Lecture Notes: Nanobody Swaps Against a HEAT Repeat Protein

Target, a HEAT repeat-containing protein from Parasphingorhabdus halotolerans (possibly one domain of it): MLDLMMSDSFENRLSGGHPNSLGDTLNVVDDILADQEKLTELIECYDSSDEVVRLRTSNALKRVQLARPSWLLRWTDHLLENIAQIDQASTQWTLAQIFRKMKPDLTDSQYDRAVTILLSNLKHSNDWIVLTQTMETLSSWATRDDGLQKQLKPLLHKHGKDERRSVRNKAEKMLVKLI
Starting binder, a nanobody numbered sequentially from its first residue: QVQLQESGGGLVAAGGSLRLSCAASGNVFSIYLMGWYRQAPGKERELVASIDSRGSTYYADSVKGRFTISRDNAKNTVYLAMASLKPEDTAVYYCAAMDDDPKYFIPEDIEFMTYWGQGTQVTVSS

Backbone model:
């Protein structure tokens, strides 16, 4: 009984198969779009110990945001306070993407917290996707935020020396944008 | 610095075939994955197919069985053979490439592509 109930859960549906595949992610998204209350179950999948479940949770959450951006707004503080603490590259780069799209709806307090989180990720991550996505979001915001621009430019200069071409090129492009 | 140049687009009748090519030039030695994305008017850019440096392929469900991606590593060129074309395949097709292995990667996440071509128009008439 318990195993059958878990096999129907989003966590079970988001597990298994090849890590680079979607698993049942698209069907999970369809179920959420048909019933907004199921978004809570998706967000709870970030509590999974399985990194593939968390990876697919992030993919599903971005798809829900694309279709129904307003549905994520009530989760903003949870993303900032709880999800941002997850030590997983895919979670961290997804937060950069989600907050990028969510920017018009952030309060000043939520914006400041998002900036703090993203700057910390940019300082401390070694994952090239976290670095490039985080630079993209922070640079976009810094065009209208002089304080952020002052904090961001030294980090862009640092990453402009990265051995990985994807990181260097992004950093160089973002520095040009902020002139 | 890598440049991607698409070719092979054009107008074709429904049920017909086309073959797209994308040649990569410049400092190409580190390219991990190449792929094709498409963007129809008023829609988001979407994955069509990708192929990694070992020849492993991925296809969007909408094209599976009709499209074939292949890669010539000696020429740094990726090909998309398109068969049984439908009007809904009409789009600008973009070649894309990624330098680094992301460990865990879901191919539909286009934001991770390092390089993009300028695109080539494919139009499928009814």
């Amino acid at each position: 009984m318990l195993d059958l109930m878990m096999s129907d859960s989003f966590e079970n549906r988001l597990s298994g198969g090849h890590p680079n595949s979607l698993g049942d992610t698209l069907n999970v998204v369809d179920d959420i779009l048909a019933d907004q209350e199921k978004l809570t179950e998706l967000i709870e999948c970030y509590d999974s110990s399985d990194e593939v479940v968390r990876l697919r949770t992030s993919n599903a959450l971005k798809r829900v945001q694309l279709a129904r951006p307003s549905w994520l707004l009530r989760w903003t503080d949870h993303l900032l306070e709880n999800i941002a603490q997850i030590d997983q590259a895919s979670t961290q780069w997804t937060l950069a993407q989600i907050f990028r799209k969510m920017k018009p709806d952030l309060t000043d307090s939520q914006y400041d917290r998002a900036v703090t989180i993203l700057l910390s990720n940019l300082k401390h991550s070694n994952d090239w996707i976290v670095l490039t996505q985080t630079m993209e979001t922070l640079s976009s915001w810094a065009t209208r935020d002089d304080g952020l621009q002052k904090q961001l430019k030294p980090l862009l200069h640092k990453h402009g020396k990265d051995e990985r071409r994807s990181v260097r090129n992004k950093a160089e492009k973002m520095l040009v944008k902020l002139i | 610095q890598v440049q991607l140049q698409e070719s092979g687009g054009g107008l074709v009748a429904a049920g017909g075939s086309l073959r797209l090519s994308c040649a990569a030039s410049g400092n190409v030695f580190s390219i991990y994955l190449m792929g094709w994305y498409r963007q129809a008017p008023g829609k988001e850019r979407e994955l069509v197919a990708s192929i990694d440096s070992r020849g492993s392929t991925y296809y969007a469900d909408s094209v599976k069985g009709r499209f074939t991606i292949s890669r010539d590593n000696a020429k740094n060129t990726v090909y998309l053979a398109m068969a049984s074309l439908k009007p809904e395949d009409t789009a600008v097709y973009y070649c894309a490439a990624m330098d680094d292995d992301p460990k865990y990667f879901i191919p539909e996440d286009i934001e991770f592509m390092t390089y993009w071509g300028q695109g080539t128009q494919v139009t499928v008439s009814s």

Every structure and every outcome below was computed, by predicting the complex and judging its interface; nothing was measured.

1. The predicted verdict on Tyr104→Trp, a swap in the binder's CDR3, was essentially unchanged binding. In the starting design, the first incumbent, Tyr104 lay against the target's Pro19 and Glu51 and also hydrogen-bonded to Glu51. Trp104 kept the packing and extended it to the target's Val52, but the hydrogen bond was gone. A plausible reading is that the extra aromatic surface roughly paid for the lost polar contact. The starting design remained the incumbent.

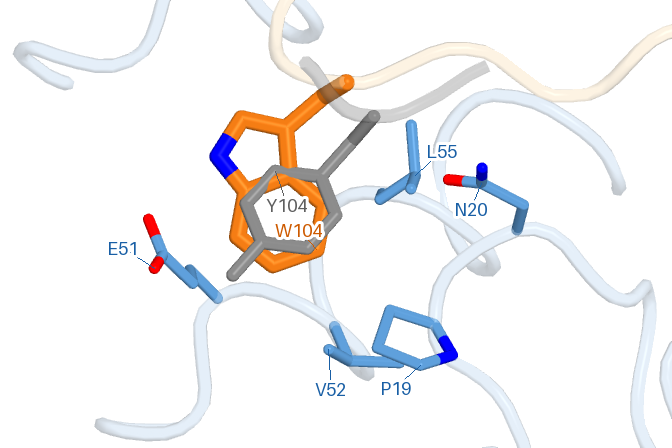
Close-up of Tyr104→Trp, with the old side chain in gray, the new one in orange and the target's residues, including Pro19, Glu51 and Val52, in blue. These views use one predicted model apiece and draw its polar contacts as dashes; the text goes by what most predictions agree on, which may be fewer bonds.

2. The Thr114→His mutant was predicted to bind the target far more avidly than the incumbent. Position 114 is near the end of CDR3, and Thr114 had made no steady contact with the target. His114 packed against the target's Trp128 and Ser166. Elsewhere, the binder's Tyr58, in CDR2, now rested on the target's Ser21. The likely reason is that histidine's aromatic ring offered Trp128 a broader partner than the small threonine could. This mutant became the incumbent, so His114 was carried forward.

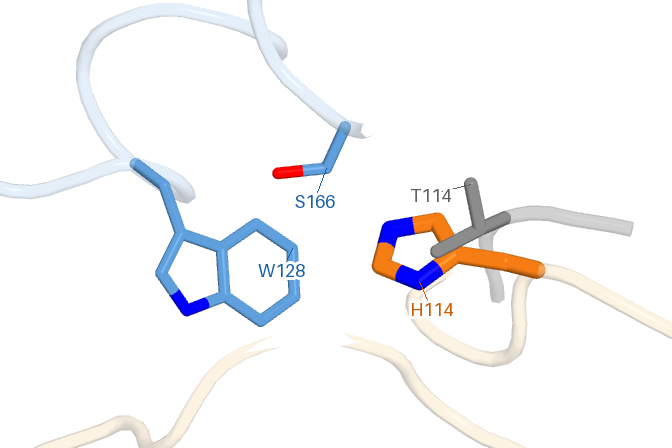
Close-up of Thr114→His, with the target's Trp128 and Ser166.

3. Consider Tyr115→Val, next door in CDR3. Relative to the incumbent, the predicted affinity of this binder for the target was greatly lowered. Tyr115 had hydrogen-bonded to the target's Arg165. For the valine mutant the model did not settle on a placement that could be trusted, so its new contacts cannot be read. Still, valine's side chain has no group able to hydrogen-bond, which probably cost the binder its hold on Arg165. The His114 design stayed the incumbent.

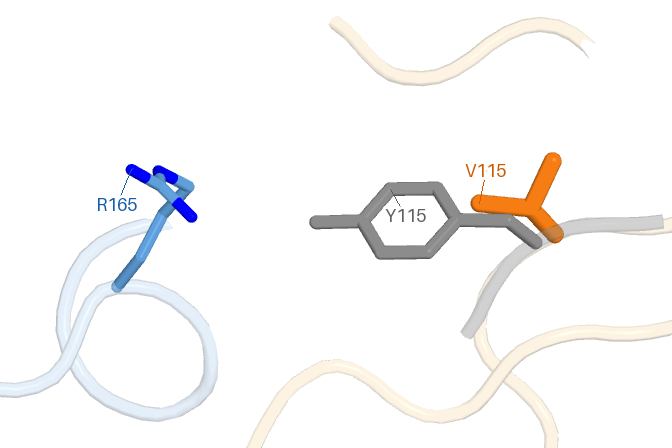
Close-up of Tyr115→Val, with the target's Arg165.

4. The predicted verdict on Asn27→Asp, a swap in CDR1, was virtually unchanged binding. In the incumbent, the backbone of Asn27 hydrogen-bonded to the target's Arg165. Asp27 kept that bond and added a salt bridge to the same arginine, a natural match of negative with positive charge. Yet no gain was predicted. Perhaps the new bridge added little because Arg165 was already engaged by other binder residues, among them Asp99. The swap was not carried forward.

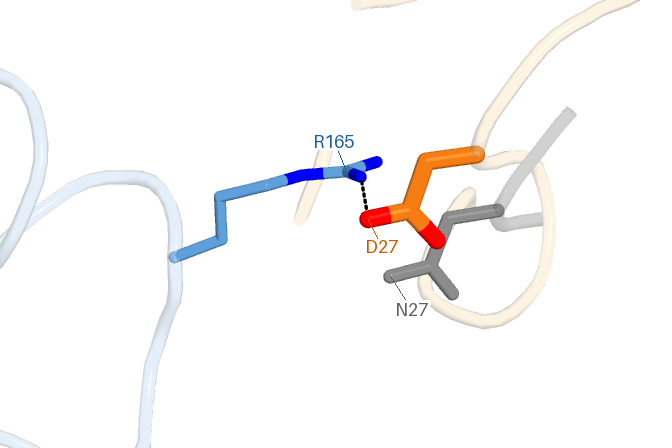
Close-up of Asn27→Asp, with the target's Arg165.

5. The Tyr104→Leu mutant was expected to bind the target more avidly than the incumbent. Here position 104 was revisited with an aliphatic side chain. Tyr104 had packed on the target's Pro19 and Glu51 and hydrogen-bonded to Glu51; Leu104 gave up that bond, kept the packing and added the target's Leu55. Contacts also appeared nearby: Tyr58 on His18, Phe105 on Trp93, and a hydrogen bond from the backbone of Asp101 to Trp128. Leucine probably suited the greasy surface of Leu55 better than tyrosine did. Leu104 joined His114 in the new incumbent.

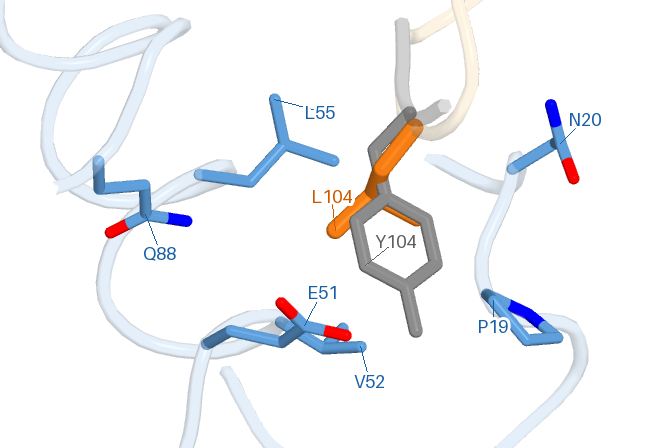
Close-up of Tyr104→Leu, with target residues including Pro19, Glu51 and Leu55.

6. Consider Phe112→Ile, late in CDR3. Relative to the incumbent, the modelled affinity of this binder for the target was lowered. Phe112 had packed against three target residues, Trp93, Ile129 and Gln133; Ile112 touched only Ile129. Three contacts elsewhere vanished too: Ser30 with Arg165, Tyr58 with His18, and the backbone of Asp100 with Trp128. Isoleucine is greasy but smaller than phenylalanine and not aromatic, so it probably covered too little of this patch. The incumbent kept Phe112.

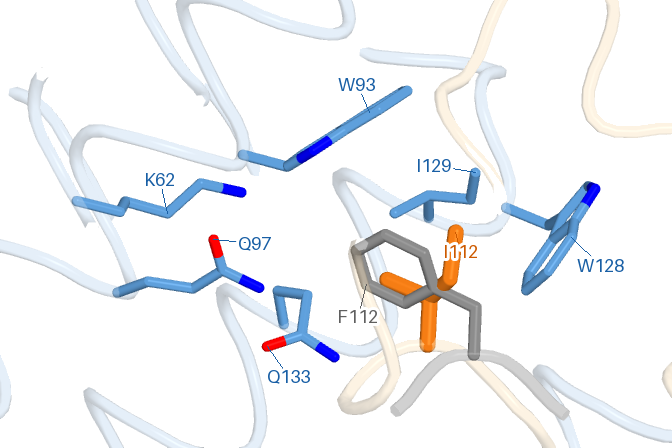
Close-up of Phe112→Ile, with target residues including Trp93, Ile129 and Gln133.

7. The predicted verdict on Leu104→Val was binding much the same as before. The incumbent's Leu104 packed on the target's Pro19, Glu51 and Leu55. Val104, one carbon shorter, made only glancing contact with Asn20, Leu55, Trp93 and Ile129. Nearby, Tyr58 lost His18, Phe105 lost Trp93 and Ile106 lost Arg56, while the side chain of Asp100 gained a hydrogen bond to the backbone of Arg165. On the contacts alone one would expect a loss, so they do not explain this result. Leu104 stayed in the incumbent.

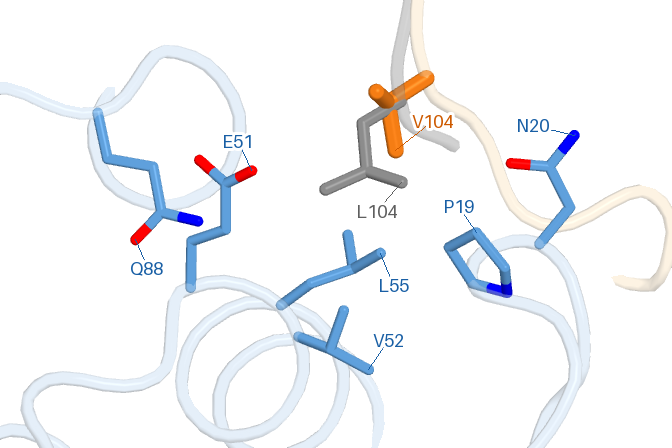
Close-up of Leu104→Val, with target residues including Asn20 and Leu55.

8. The Tyr115→Asn mutant was predicted to bind the target less avidly than the incumbent. This was the second swap at position 115, this time to a residue that can hydrogen-bond. The incumbent's Tyr115 held the target's Arg165 through a hydrogen bond; Asn115 made no lasting contact with the target at all. Asparagine is polar but much smaller than tyrosine, so it may simply have been too short to reach Arg165. Tyr115 was kept.

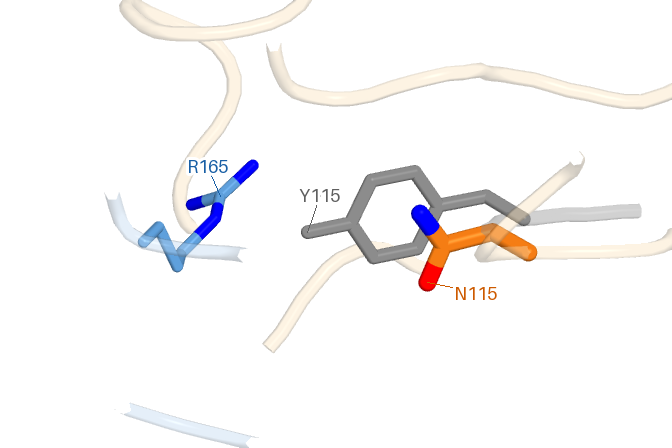
Close-up of Tyr115→Asn, with the target's Arg165.

9. Consider Asp100→Ile, in the middle of CDR3. Relative to the incumbent, the computed affinity of this binder for the target was sharply lowered. Asp100 had been busy: it packed on the target's Trp128 and Arg164, its side chain hydrogen-bonded to Ser166, backbone included, and its own backbone hydrogen-bonded to Trp128. With Ile100 the model gave no reliable placement, so no replacement contacts can be listed. A likely cause is that isoleucine's purely greasy side chain cannot hydrogen-bond to Ser166. The incumbent held its place.

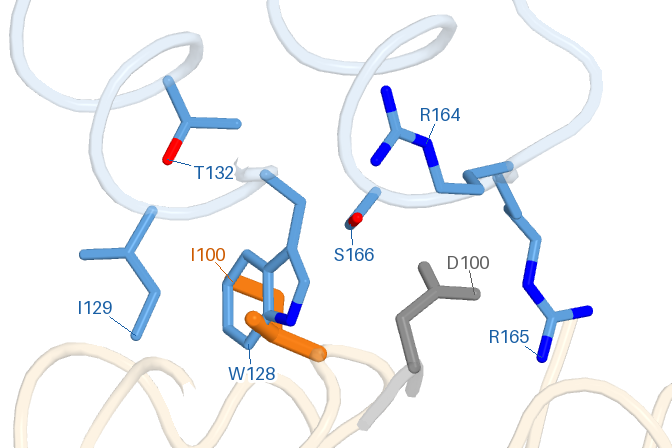
Close-up of Asp100→Ile, the mutant laid onto the earlier design's pose, with target residues including Trp128, Arg164 and Ser166.

10. The predicted verdict on Phe112→Gly was severely reduced binding. Position 112 returned, now with essentially no side chain. The incumbent's Phe112 packed on the target's Trp93, Ile129 and Gln133; Gly112 did no more than graze Trp128. Tyr58 also lost His18, and the side chain of Asp100 lost its hydrogen bond to the backbone of Ser166. Glycine has nothing to fill the space that phenylalanine had occupied, which probably accounts for much of the damage. Phe112 stayed.

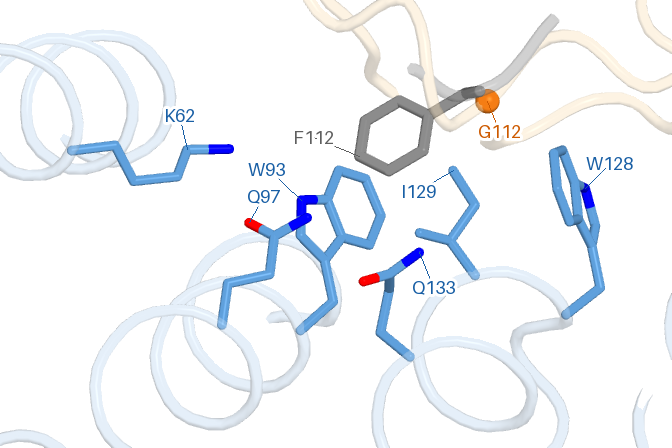
Close-up of Phe112→Gly, with target residues including Trp93, Trp128, Ile129 and Gln133.

11. The Pro107→Phe mutant was expected to bind the target more avidly than the incumbent. In CDR3, Pro107 had packed on the target's Asn20 alone. Phe107 packed on both Asn20 and His18, and its backbone formed a hydrogen bond with the backbone of Asn20. The gain probably reflects the larger aromatic side chain, which could cover His18 as well, together with the added backbone bond; the two contributions cannot be separated here. Phe107 joined Leu104 and His114 in the new incumbent.

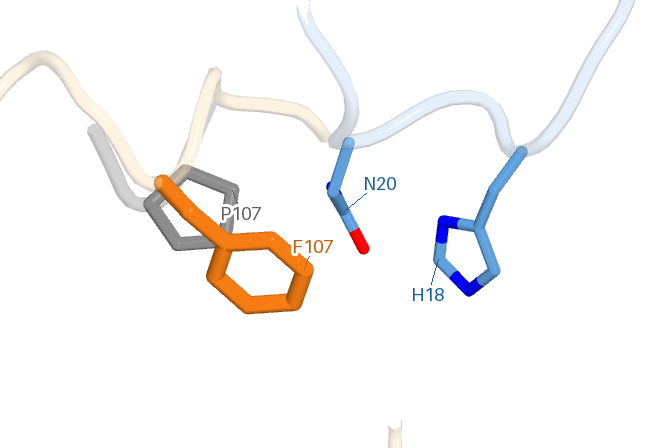
Close-up of Pro107→Phe, with the target's His18 and Asn20.

12. Consider Phe105→Gly, two positions earlier in the same loop. Relative to the incumbent, the predicted affinity of this binder for the target was lowered. Phe105 had packed on the target's Trp93 while its backbone hydrogen-bonded to Asn20. Gly105 kept the backbone bond but lost the packing. The backbone of Lys103 picked up a bond to Asn20, but Asp100 lost two hydrogen bonds, one to Trp128 and one to the backbone of Ser166, and Phe107 came away from His18. The missing aromatic side chain against Trp93 is the likeliest root of the loss. Phe105 was retained.

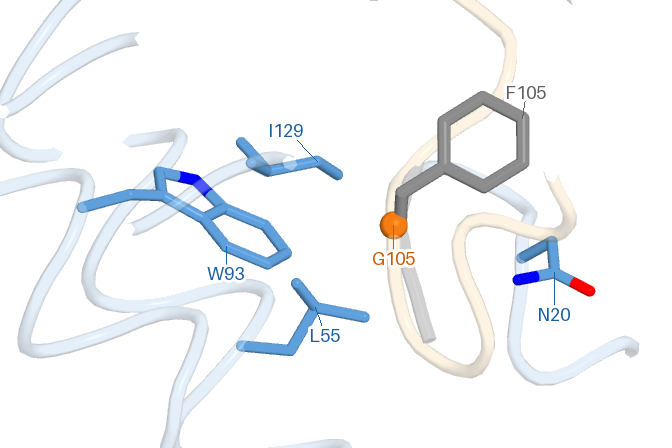
Close-up of Phe105→Gly, with target residues including Asn20 and Trp93.

13. The predicted verdict on Glu108→Asp was binding left about where it stood. In the incumbent, Glu108 of CDR3 packed on the target's Leu22, and Asp108 did the same. The two side chains carry the same negative charge and differ by a single carbon in length, so a swap that preserved both charge and contact would be expected to change little. The incumbent kept Glu108.

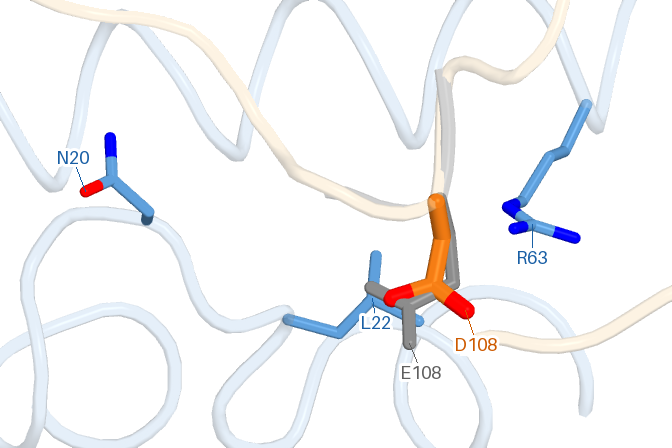
Close-up of Glu108→Asp, with target residues including Leu22.

14. The Asp100→Glu mutant was predicted to bind the target about as avidly as the incumbent. Unlike the isoleucine tried here earlier, glutamate keeps the acidic group. Asp100 had packed on Trp128 and Arg164 and hydrogen-bonded to Ser166 and, through its backbone, to Trp128. Glu100 lost the bond to Trp128, but it packed on Trp128, Arg164 and Ser166, and its side chain hydrogen-bonded to the backbones of Arg165 and Ser166. An acid of either length could apparently serve. Asp100 remained.

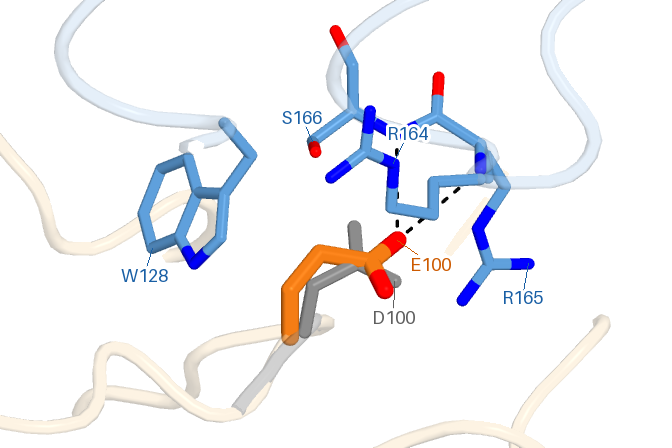
Close-up of Asp100→Glu, with the target's Trp128, Arg164, Arg165 and Ser166.

15. Consider Ser30→Asn, in CDR1. Relative to the incumbent, the modelled affinity of this binder for the target was neither raised nor lowered to any real degree. Ser30 had hydrogen-bonded to the target's Arg165, whereas Asn30 made no steady contact with the target. Losing the bond at so little cost suggests that it contributed little, perhaps because other binder residues also held Arg165. Ser30 stayed in the incumbent.

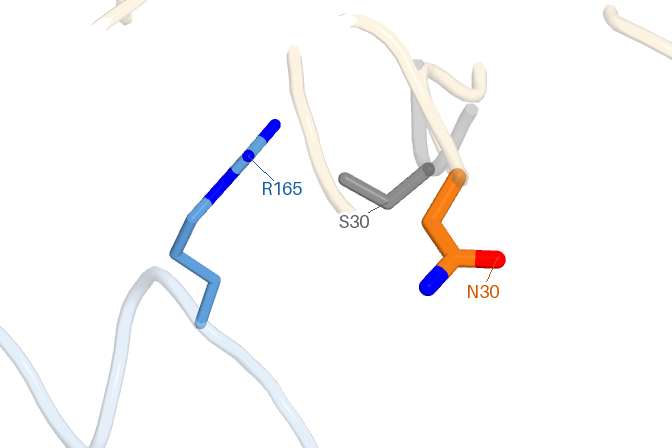
Close-up of Ser30→Asn, with the target's Arg165.

16. The predicted verdict on Ser30→Lys was again nearly unchanged binding. The incumbent's hydrogen bond from Ser30 to the target's Arg165 was lost, and Lys30 found no steady partner on the target. The side chain of Asp100 also lost its hydrogen bond to the backbone of Ser166. Lysine and arginine are both positively charged, so no attraction was to be expected between them, yet no clear penalty was predicted either. The incumbent was left as it was.

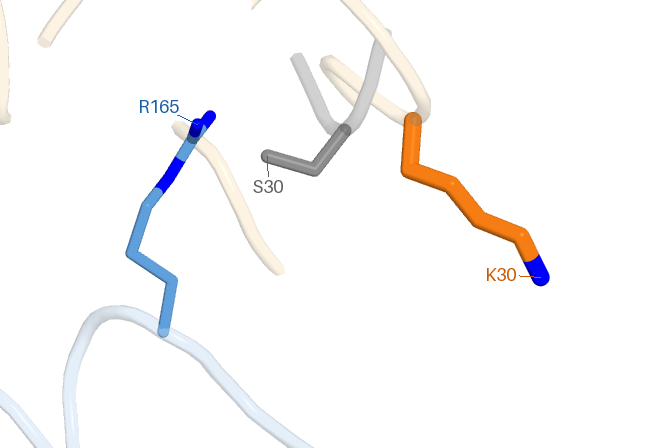
Close-up of Ser30→Lys, with the target's Arg165.

The best design overall was therefore the mutant carrying His114, Leu104 and Phe107, predicted to bind far better than the starting design.

Final binder: QVQLQESGGGLVAAGGSLRLSCAASGNVFSIYLMGWYRQAPGKERELVASIDSRGSTYYADSVKGRFTISRDNAKNTVYLAMASLKPEDTAVYYCAAMDDDPKLFIFEDIEFMHYWGQGTQVTVSS

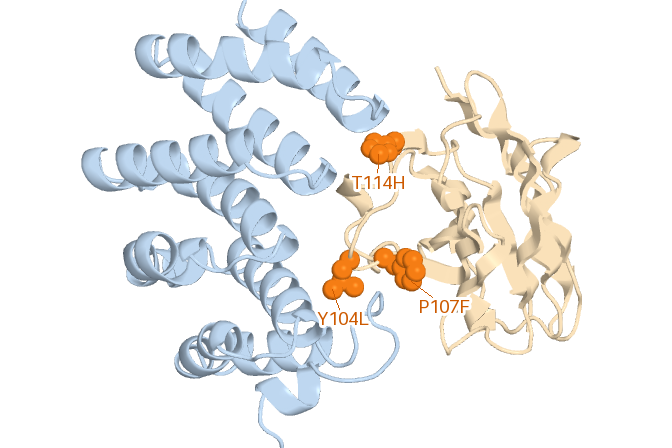
The whole final complex, with the target in pale blue, the binder in pale orange and the side chains that differ from the start shown as orange spheres.

What does this target want from a binder? The predictions favor a CDR3 that lays greasy and aromatic side chains on the target while keeping a few polar anchors. Position 112 called for a large aromatic: Phe112 covered Trp93, Ile129 and Gln133, isoleucine was worse and glycine far worse. Position 105 also favored phenylalanine over glycine, apparently for its packing on Trp93. At 104, leucine beat tyrosine, tryptophan merely equalled tyrosine, and valine matched leucine, so a mid-sized aliphatic looks best, though the contacts do not explain valine's showing. Phenylalanine at 107, beside His18 and Asn20, and histidine at 114, beside Trp128 and Ser166, each improved the prediction, but no other residue was tried at either place.

Among the polar positions, 100 favored an acid that can hydrogen-bond around Ser166; aspartate and glutamate did about equally well, and isoleucine was far worse. Position 115 favored tyrosine, which reaches Arg165; valine and asparagine both fell short. Position 108 accepted either acid. In CDR1, position 30 tolerated serine, asparagine or lysine, and an added negative charge at 27 brought no clear benefit, so further contacts to Arg165 from this loop look like a poor investment. Other contacts in the final model, such as Ile106 packed among Leu22, Leu55, Arg56 and Asn59, or Asp109 paired with Lys62, were never tested by a swap, and their importance remains open.

What the predictions advise against is shrinking the aromatics at 105 and 112, replacing the acid at 100 with a purely greasy residue, and giving up the tyrosine at 115.